Mutations in a nanobody directed at a Mycoplasma thioredoxin family protein

The target is a thioredoxin family protein from Mycoplasma: MIHNDLTKQDVFSFLDNSKGVKLLVFYTDWCGPCKMLYANTLTELDQKDNVEILRVNIDKNRDFAREMNITSIPYIQIYKDAKYVTALSGYLPYSELKSVLDKVSKE

The starting nanobody, numbered sequentially along its chain: QVQLVESGGGVVQPGRSLRLSCAASGFISDNERMGWYRQAPGKQRELVASIISALSLTNYADSVKGRFTISRDNSKNTMYLQMNSLKPEDTAVYYCATGGGVSLDGTPREHWGQGTQVTVSS

A model of the two together, with the target as the first chain:
């Protein structure tokens, strides 16, 4: 499921004591590569892989973005069982992001 | 500013090998996707291979799987493409590039080299 327009508190609520792999994606409405990631990659992950995707609009959550040291977008953080695993910067097509998630799931 | 410079292209016979290098003149995070692309005459540019060094994760186009190997040496700020068992259909201009995104001020974070020609002919 894709969850749009989340705040810091919403993200914390989703991740606290959670199980499985979740994506935390930072974006803005004016960001072309963010739109491509959503339309092409995130939509396919949601449909095919049932990945829970948490989306935070930086323009509406500037304090949260600053705390997370976000300097470029799209910025994708990956959590497994409520623990931060890694982050990715920039656009990735579905097959590549899927490969990342498969690797994270096995480790 | 990041600048990317490809080298190692040339003319070779089918079945031979080449190693391409992509030297970067600026900081590229190990979380940033880097890749090799190629464009043959009259065709669209296509992804050949990509790497995310922080995860030791590589990806390859089906047409090059088992023949090409991408790697990155962060200490030399250089990415490589080892191309084995070259075929005439591998003939193209090869480009290295960083991933695709924007800085928070809207500045693009995608950088491309000028390309290096690889020609495989009998």
């Amino acid at each position: 499921m894709i969850h749009n327009d989340l705040t810091k508190q919403d993200v914390f609520s989703f991740l606290d004591n959670s199980k499985g792999v979740k994506l935390l994606v930072f974006y803005t409405d004016w960001c072309g590569p963010c739109k491509m990631l959503y339309a092409n990659t995130l939509t396919e992950l949601d449909q095919k892989d049932n990945v829970e995707i948490l989306r935070v609009n930086i323009d509406k959550n500037r304090d949260f973005a600053r705390e997370m040291n976000i300097t470029s977008i799209p910025y994708i953080q990956i959590y497994k069982d409520a623990k931060y695993v890694t982050a990715l910067s920039g656009y990735l097509p579905y097959s590549e992001l899927k490969s990342v998630l498969d690797k994270v799931s096995k480790e | 500013q990041v600048q990317l410079v490809e080298s190692g292209g040339g003319v070779v016979q089918p079945g031979r090998s080449l190693r391409l290098s992509c030297a970067a003149s600026g900081f590229i995070s190990d979380n940033e996707r880097m890749g090799w692309y190629r464009q043959a005459p009259g065709k669209q540019r296509e992804l050949v291979a990509s790497i995310i060094s922080a995860l030791s994760l590589t990806n390859y186009a089906d047409s090059v799987k088992g023949r090409f190997t991408i790697s990155r040496d962060n200490s030399k700020n250089t990415m490589y493409l080892q191309m084995n068992s070259l075929k005439p259909e591998d003939t193209a201009v090869y480009y290295c590039a960083t991933g695709g995104g924007v800085s928070l001020d809207g500045t693009p974070r995608e950088h491309w080299g000028q390309g290096t020609q690889v020609t495989v002919s009998s």

All structures and outcomes here are computed predictions, with no assay behind them.

Trial 1. The R33L+N59Y+R109L mutant looks, in prediction, like a large step backward from the starting design, which is the first parent. In the parent, binder Arg33 lies against target Leu92 and forms a salt bridge with target Glu96, while binder Asn59 and Arg109 only graze the surface. The mutant cannot be placed reliably on the target, so its contacts are unknown and none of the three mutations can be singled out. The parent is kept.

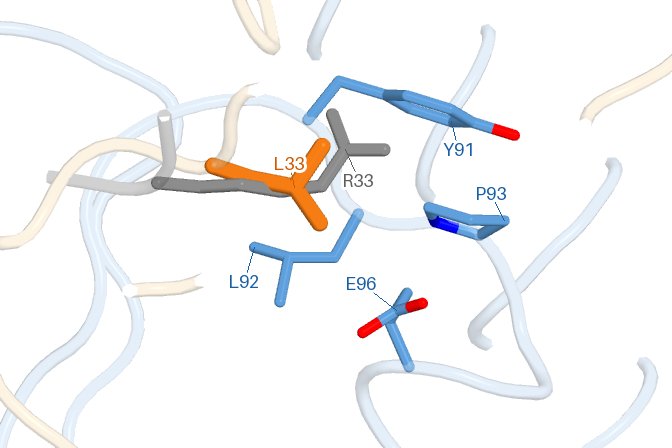
R33L near target Tyr91, Leu92, Pro93 and Glu96, with the old side chain in gray, the new one in orange and target residues in blue. These views use one predicted model apiece and draw its polar contacts as dashes; the description keeps to bonds found in a majority of the models.

Trial 2. G100E+L104F+R109K, within the binder's CDR3 loop, is predicted to disfavor binding strongly. In the parent, binder Gly100 and Leu104 make backbone hydrogen bonds with target Tyr91 and Thr71 respectively, and the leucine rests on target Thr71 and Ile73. New charge or bulk might disturb this close pairing of main chains, but the mutant yields no dependable structure to examine and is dropped.

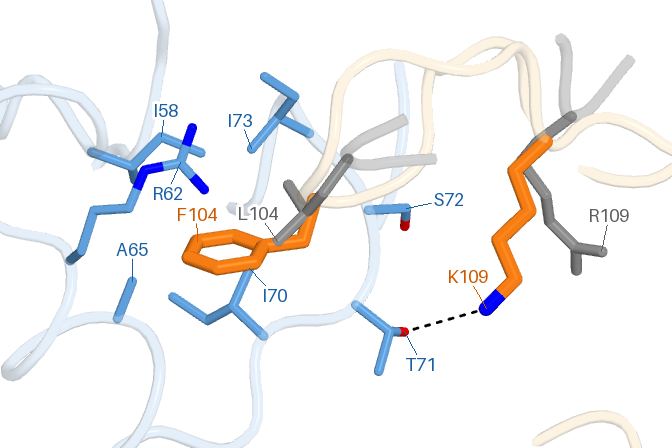
L104F and R109K, with target residues including Ile70, Thr71, Ser72 and Ile73.

Trial 3. If L104Q is made alone, binding is expected to be much poorer. The binder no longer finds a well-defined position on the target. Glutamine has the same backbone groups to offer target Thr71, so the loss probably comes from the side chain: a polar amide replaces a branched hydrocarbon beside target Ile73. The binder keeps Leu104.

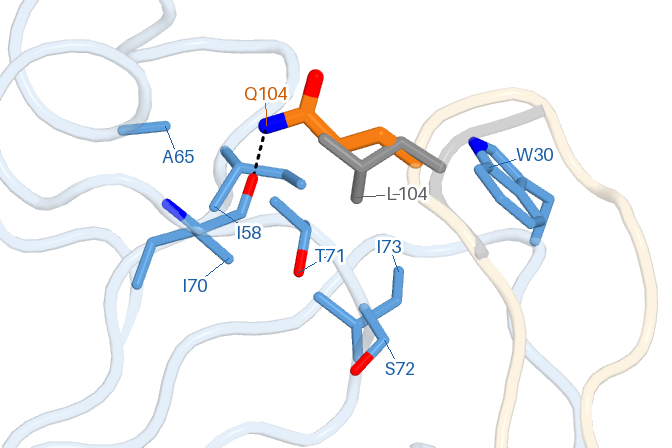
L104Q among target Trp30, Ile58, Ile70, Thr71 and Ile73.

Trial 4. The G100W mutant looks like an improvement in predicted binding. Binder Gly100 offers only its backbone hydrogen bond to target Tyr91. Tryptophan preserves that bond and lays its ring against target Pro33, Met36 and Tyr91, and covering this largely nonpolar patch plausibly accounts for the gain. Elsewhere, binder Asn31 gains a hydrogen bond to the backbone of target Ala87 and binder Arg109 settles against target Ser72, while binder Leu57 leaves target Ser99. This mutant becomes the parent.

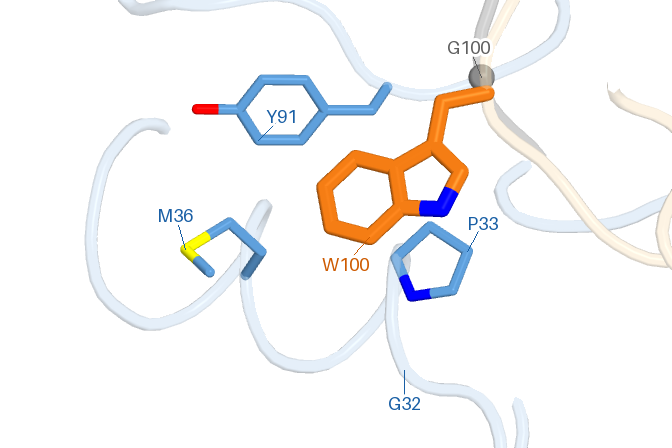
G100W beside target Gly32, Pro33, Met36 and Tyr91.

Trial 5. I52T+L104E+D105E, spanning CDR2 and CDR3, is computed to weigh heavily against binding. Two nonpolar binder side chains become polar or charged: Ile52, which touches target Leu88, and Leu104, which touches target Thr71 and Ile73. Binder Asp105 has no lasting partner. No trustworthy complex emerges, and the parent stands. A poorly tolerated glutamate at 104 would agree with trial 3, although it is not tested separately.

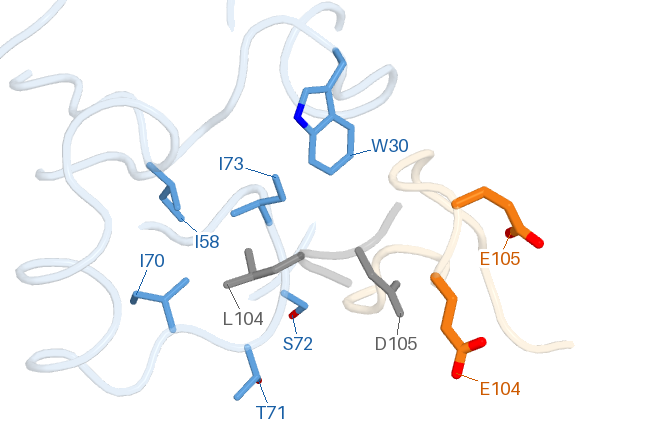
L104E and D105E, laid onto the parent's pose, near target Trp30, Ile70, Thr71 and Ile73.

Trial 6. With N31Y+R33M+W100V, binding is expected to be far weaker. All three binder positions are engaged in the parent: Asn31 along the target strand from Ala87 to Ser89, Arg33 in the salt bridge with target Glu96, and Trp100 on the patch around target Tyr91. The mutant's placement is too uncertain to show which change matters, and it is set aside.

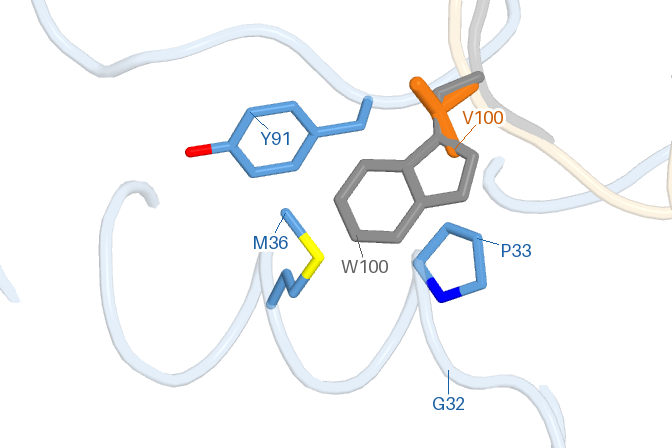
W100V with target Gly32, Pro33, Met36 and Tyr91.

Trial 7. The N31F+I52W+L57K mutant, as modelled, looks like a wash. Binder Phe31 keeps the packing and the backbone bond to target Ser89 but lacks asparagine's hydrogen bond to target Ala87. Binder Trp52 reaches target Leu92 as well as Leu88, and binder Lys57 exchanges contact with target Val100 and Lys103 for a hydrogen bond to Ser99. Meanwhile, binder Trp100 slips from target Pro33 and Met36, and binder Asn59 from target Glu96. Gains and losses seem to cancel, and the parent is unchanged.

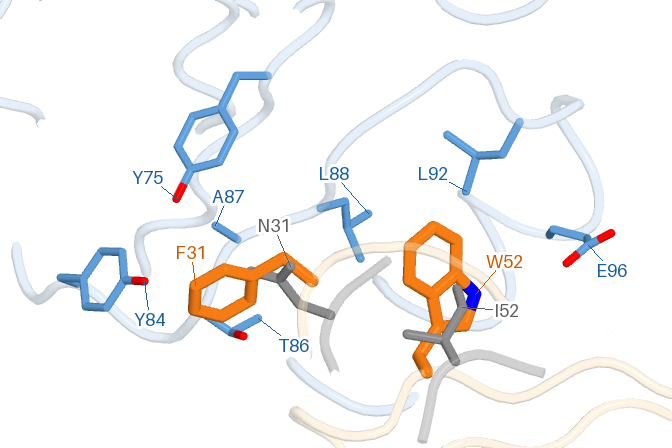
N31F and I52W, with target residues including Ala87, Leu88, Leu92 and Glu96.

Trial 8. E32H+R33N, within CDR1, is predicted to disfavor binding sharply. Binder Glu32 only brushes target Ser89 in the parent, whereas binder Arg33 pairs with target Glu96. A short, neutral asparagine cannot form that salt bridge, but without a credible structure its effect cannot be separated from that of the histidine. Neither mutation is retained.

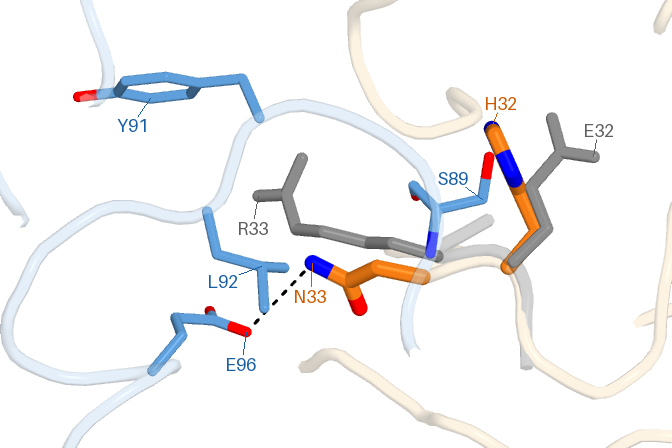
E32H and R33N near target Ser89, Tyr91, Leu92 and Glu96.

Trial 9. If W100G+T107S is made, predicted binding is poorer. Binder Gly100 still bonds to the backbone of target Tyr91, but the ring contacts with target Pro33, Met36 and Tyr91 are gone, and a new contact between binder Leu55 and target Lys103 does not make up for them. Binder residue 107 has no steady partner in either form, so removal of the tryptophan is the likelier cause, mirroring trial 4. The parent stays.

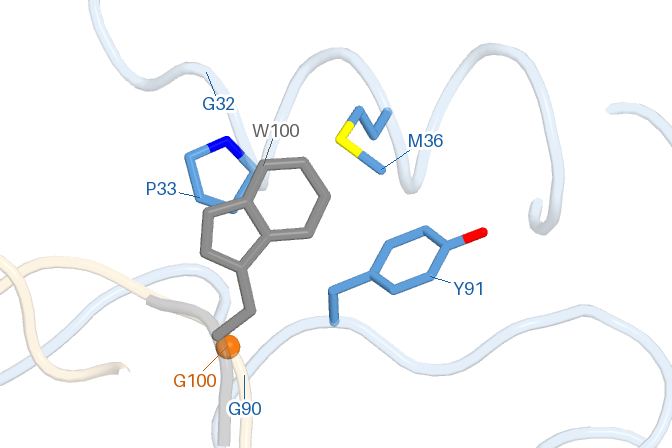
W100G beside target Gly32, Pro33, Met36, Gly90 and Tyr91.

Trial 10. The G106M mutant looks about level with the parent in predicted binding. Methionine leans on target Trp30, which the glycine hardly reaches, and binder Arg33 and Leu55 pick up further contacts. However, binder Trp100 loses target Pro33 and Met36, and binder Val102 loses target Cys31. A contact gained in one part of CDR3 appears to be paid for in another, and the mutation is not adopted.

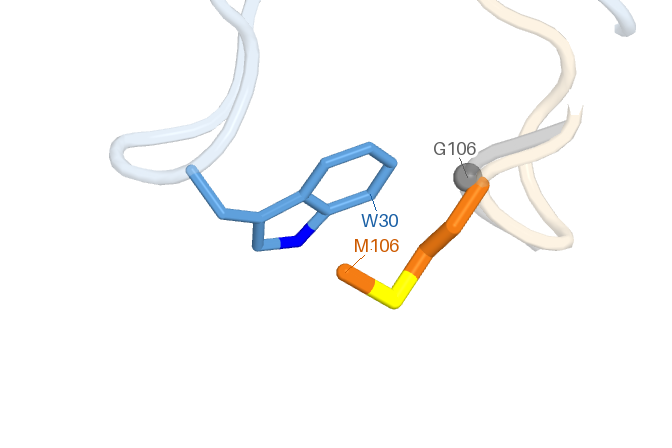
G106M next to target Trp30.

Trial 11. I28V+R33V+W100G, across CDR1 and CDR3, is computed to disfavor binding. Binder Val33 touches target Leu92 in place of the salt bridge to target Glu96, binder Gly100 keeps only its backbone bond, and binder residue 28 has no lasting contact. Binder Asn59 and Arg109 also lose their packing, while Leu57 shifts from target Lys103 to Ser99. The missing tryptophan may contribute, as in trial 9, but the valine's share is unknown. The parent is kept.

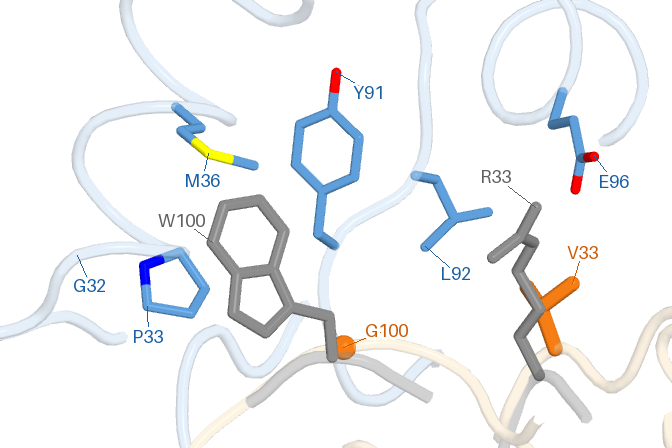
W100G and R33V, with target Pro33, Met36, Tyr91, Leu92 and Glu96.

Trial 12. If R33K+S56D is made, binding is expected to be better. Binder Lys33 maintains the salt bridge with target Glu96 and also lies against target Leu92, as suits a charged tip on a hydrocarbon stem. Binder Asp56 has no steady partner, but contacts around it change. Binder Ile52, Leu55 and Leu57 gain target Leu92, Lys103 and Ser99 respectively, while binder Ser50 and Asn59 release target Glu96 and binder Leu57 releases target Lys103. The credit cannot be divided, and both mutations pass into the new parent.

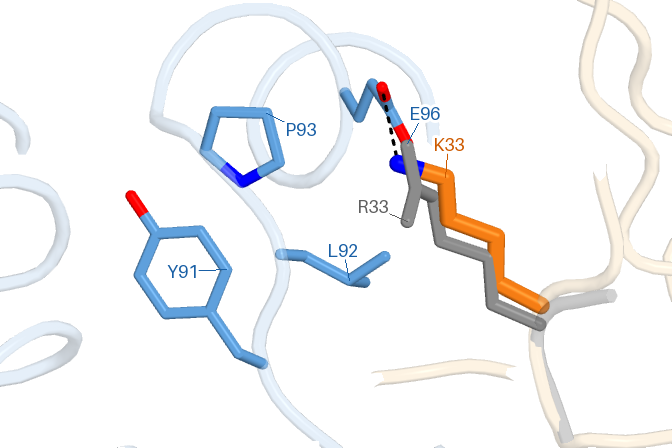
R33K near target Tyr91, Leu92, Pro93 and Glu96.

Trial 13. The R109Y mutant looks like a major setback for predicted binding. Arginine and tyrosine alike only skim target Ser72, and the one contact lost is in another loop, between binder Ile52 and target Leu92. The contacts do not explain so large an effect. The binder retains Arg109.

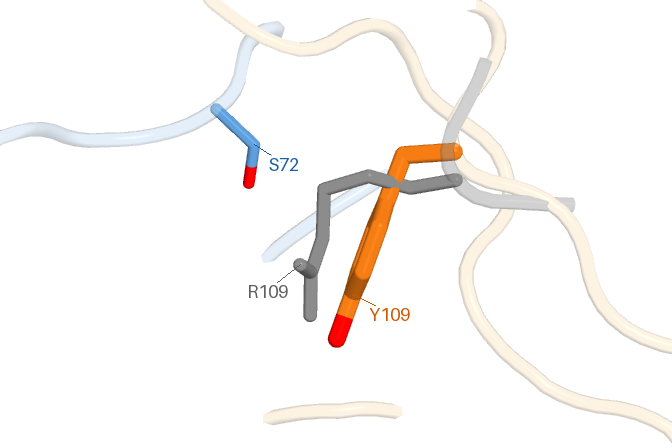
R109Y beside target Ser72.

Trial 14. K33L+M34S+W100G, across CDR1 and CDR3, is predicted to favor binding. Binder Leu33 rests against target Glu96 without a salt bridge, and that glutamate now takes hydrogen bonds from binder Ser50 and Asn59. Binder Glu32 gains contact with target Ser89, binder Ile52 loses target Leu92, and binder residue 34 has no steady contact before or after. Binder Gly100 gives up the ring contacts and keeps its backbone bond. The hydrogen bonds may compensate for the lost charge pair, but the contacts do not fully explain the gain, and no mutation is isolated. All three enter the new parent, although Leu33 and the return to Gly100 each appear in earlier losing combinations.

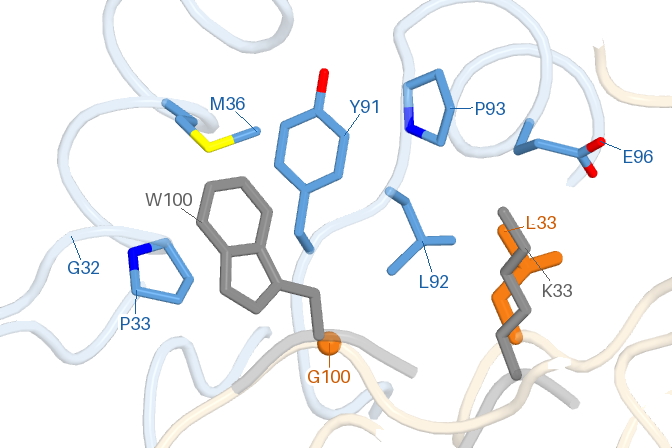
W100G and K33L, with target Pro33, Met36, Tyr91, Leu92 and Glu96.

Trial 15. With G100N, binding is expected to be much poorer. Binder Asn100 preserves the backbone bond with target Tyr91 and adds packing against it, so the contacts leave the loss unexplained. A polar amide may be costly beside a patch that earlier accepted tryptophan's broad ring, whereas glycine places nothing there. The parent keeps Gly100.

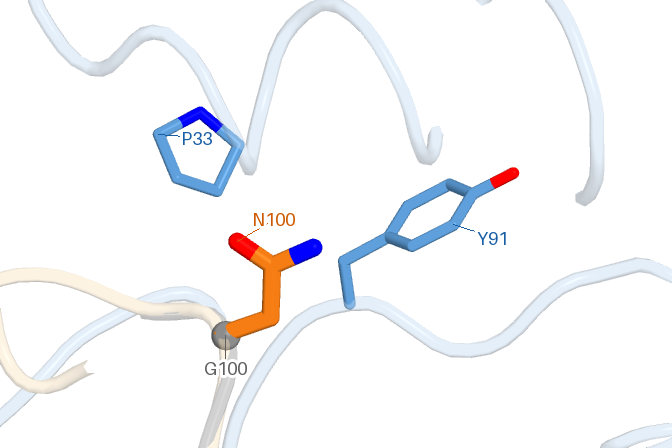
G100N with target Pro33 and Tyr91.

Trial 16. The I52W+G100S+L104V mutant, as modelled, looks like a large step backward. Binder Trp52 spreads over target Leu88, Leu92 and Val100 and hydrogen-bonds to Glu96, and binder Ser100 adds a bond to the backbone of target Tyr91. Binder Val104 stays bonded to target Thr71 but trades target Ile73 for Ile58 and Ile70. Binder Asn31 loses its hydrogen bond to target Ala87 and its contact with Leu88. The lost contacts may matter more than the added ones, though the cause is unresolved. The parent stands.

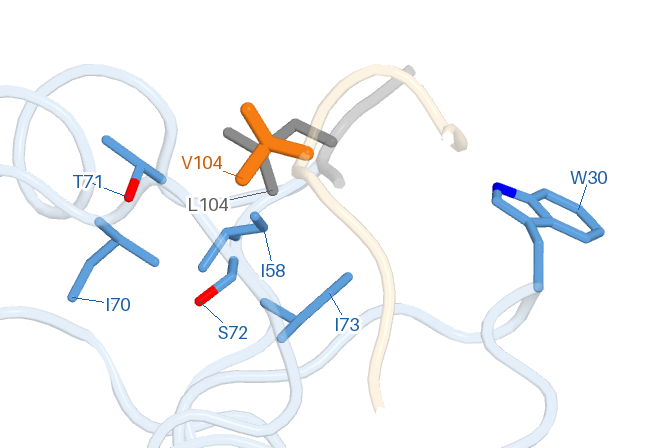
L104V among target Trp30, Ile58, Ile70, Thr71 and Ile73.

Trial 17. N31Q+L33R+V102Y, across CDR1 and CDR3, is computed to disfavor binding strongly. Binder Gln31 hydrogen-bonds to target Tyr75 instead of Ala87. Binder Arg33 restores the salt bridge, but binder Asn59 loses its bonds to target Glu96 and Ser99. Binder Tyr102 keeps the backbone bond to target Ile73 yet no longer packs against it or target Cys31, suggesting that the ring is too large for valine's niche. Any of these changes could contribute, and none is carried forward.

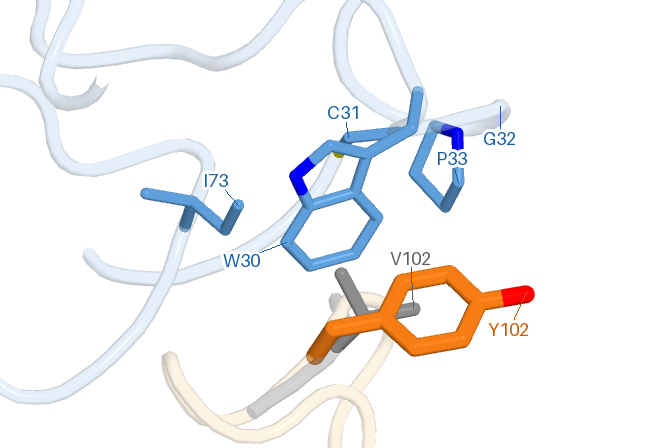
V102Y beside target Trp30, Cys31, Gly32, Pro33 and Ile73.

Trial 18. If I28V+D56S is made, predicted binding is comparable to the parent's. Neither binder position holds a steady contact with the target before or after. Unless the two effects offset each other, the aspartate acquired in trial 12 seems to matter little in this background. The parent is retained.

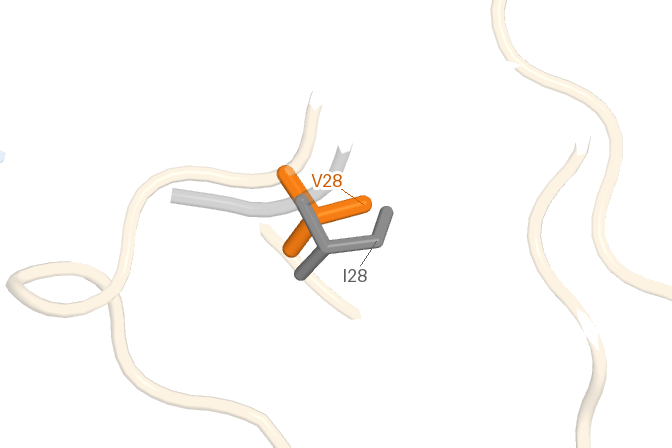
I28V, with no target residue close enough to be drawn.

The best design is the one from trial 14, which carries R33L+M34S+S56D relative to the start and is predicted to bind far better, with a confidently modelled interface: QVQLVESGGGVVQPGRSLRLSCAASGFISDNELSGWYRQAPGKQRELVASIISALDLTNYADSVKGRFTISRDNSKNTMYLQMNSLKPEDTAVYYCATGGGVSLDGTPREHWGQGTQVTVSS

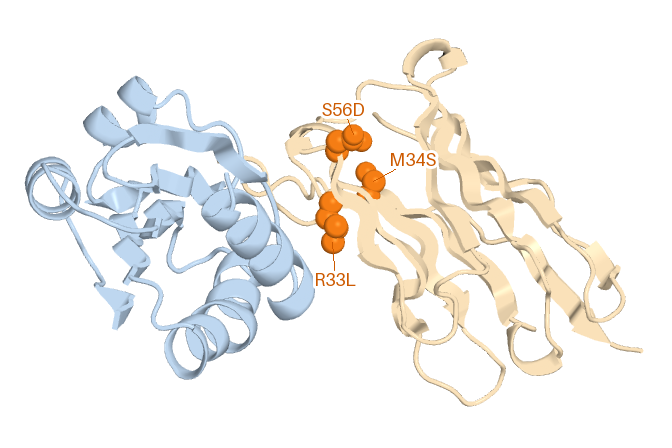
The final complex, with the target in pale blue, the binder in pale orange and the side chains that differ from the start as orange spheres.

Against this target, the predictions favor backbone pairing supported by compact nonpolar side chains. Binder Asn31, Gly100, Val102 and Leu104 bond through their main chains to target Ser89, Tyr91, Ile73 and Thr71 respectively. Leucine is preferred at binder 104, where every variant with a replacement fares far worse, although only glutamine is tested alone. Valine appears to suit binder 102, and asparagine binder 31, on evidence from combined mutations. In CDR2, binder Ile52, Leu55 and Leu57 supply aliphatic cover for target Thr86, Leu88 and the helix around Val100.

Target Glu96 has polar partners in the favored designs but does not require a salt bridge: binder Ser50 and Asn59 serve when Leu33 and Ser34 are present. Binder position 100 accepts glycine or tryptophan according to the background. The predictions argue against a polar side chain at binder 104, asparagine at 100 and, less certainly, a bulky ring at 102. They also favor leaving binder Arg109 in place, slight as its contact is, and give no reason to assume that added contacts alone will improve a design.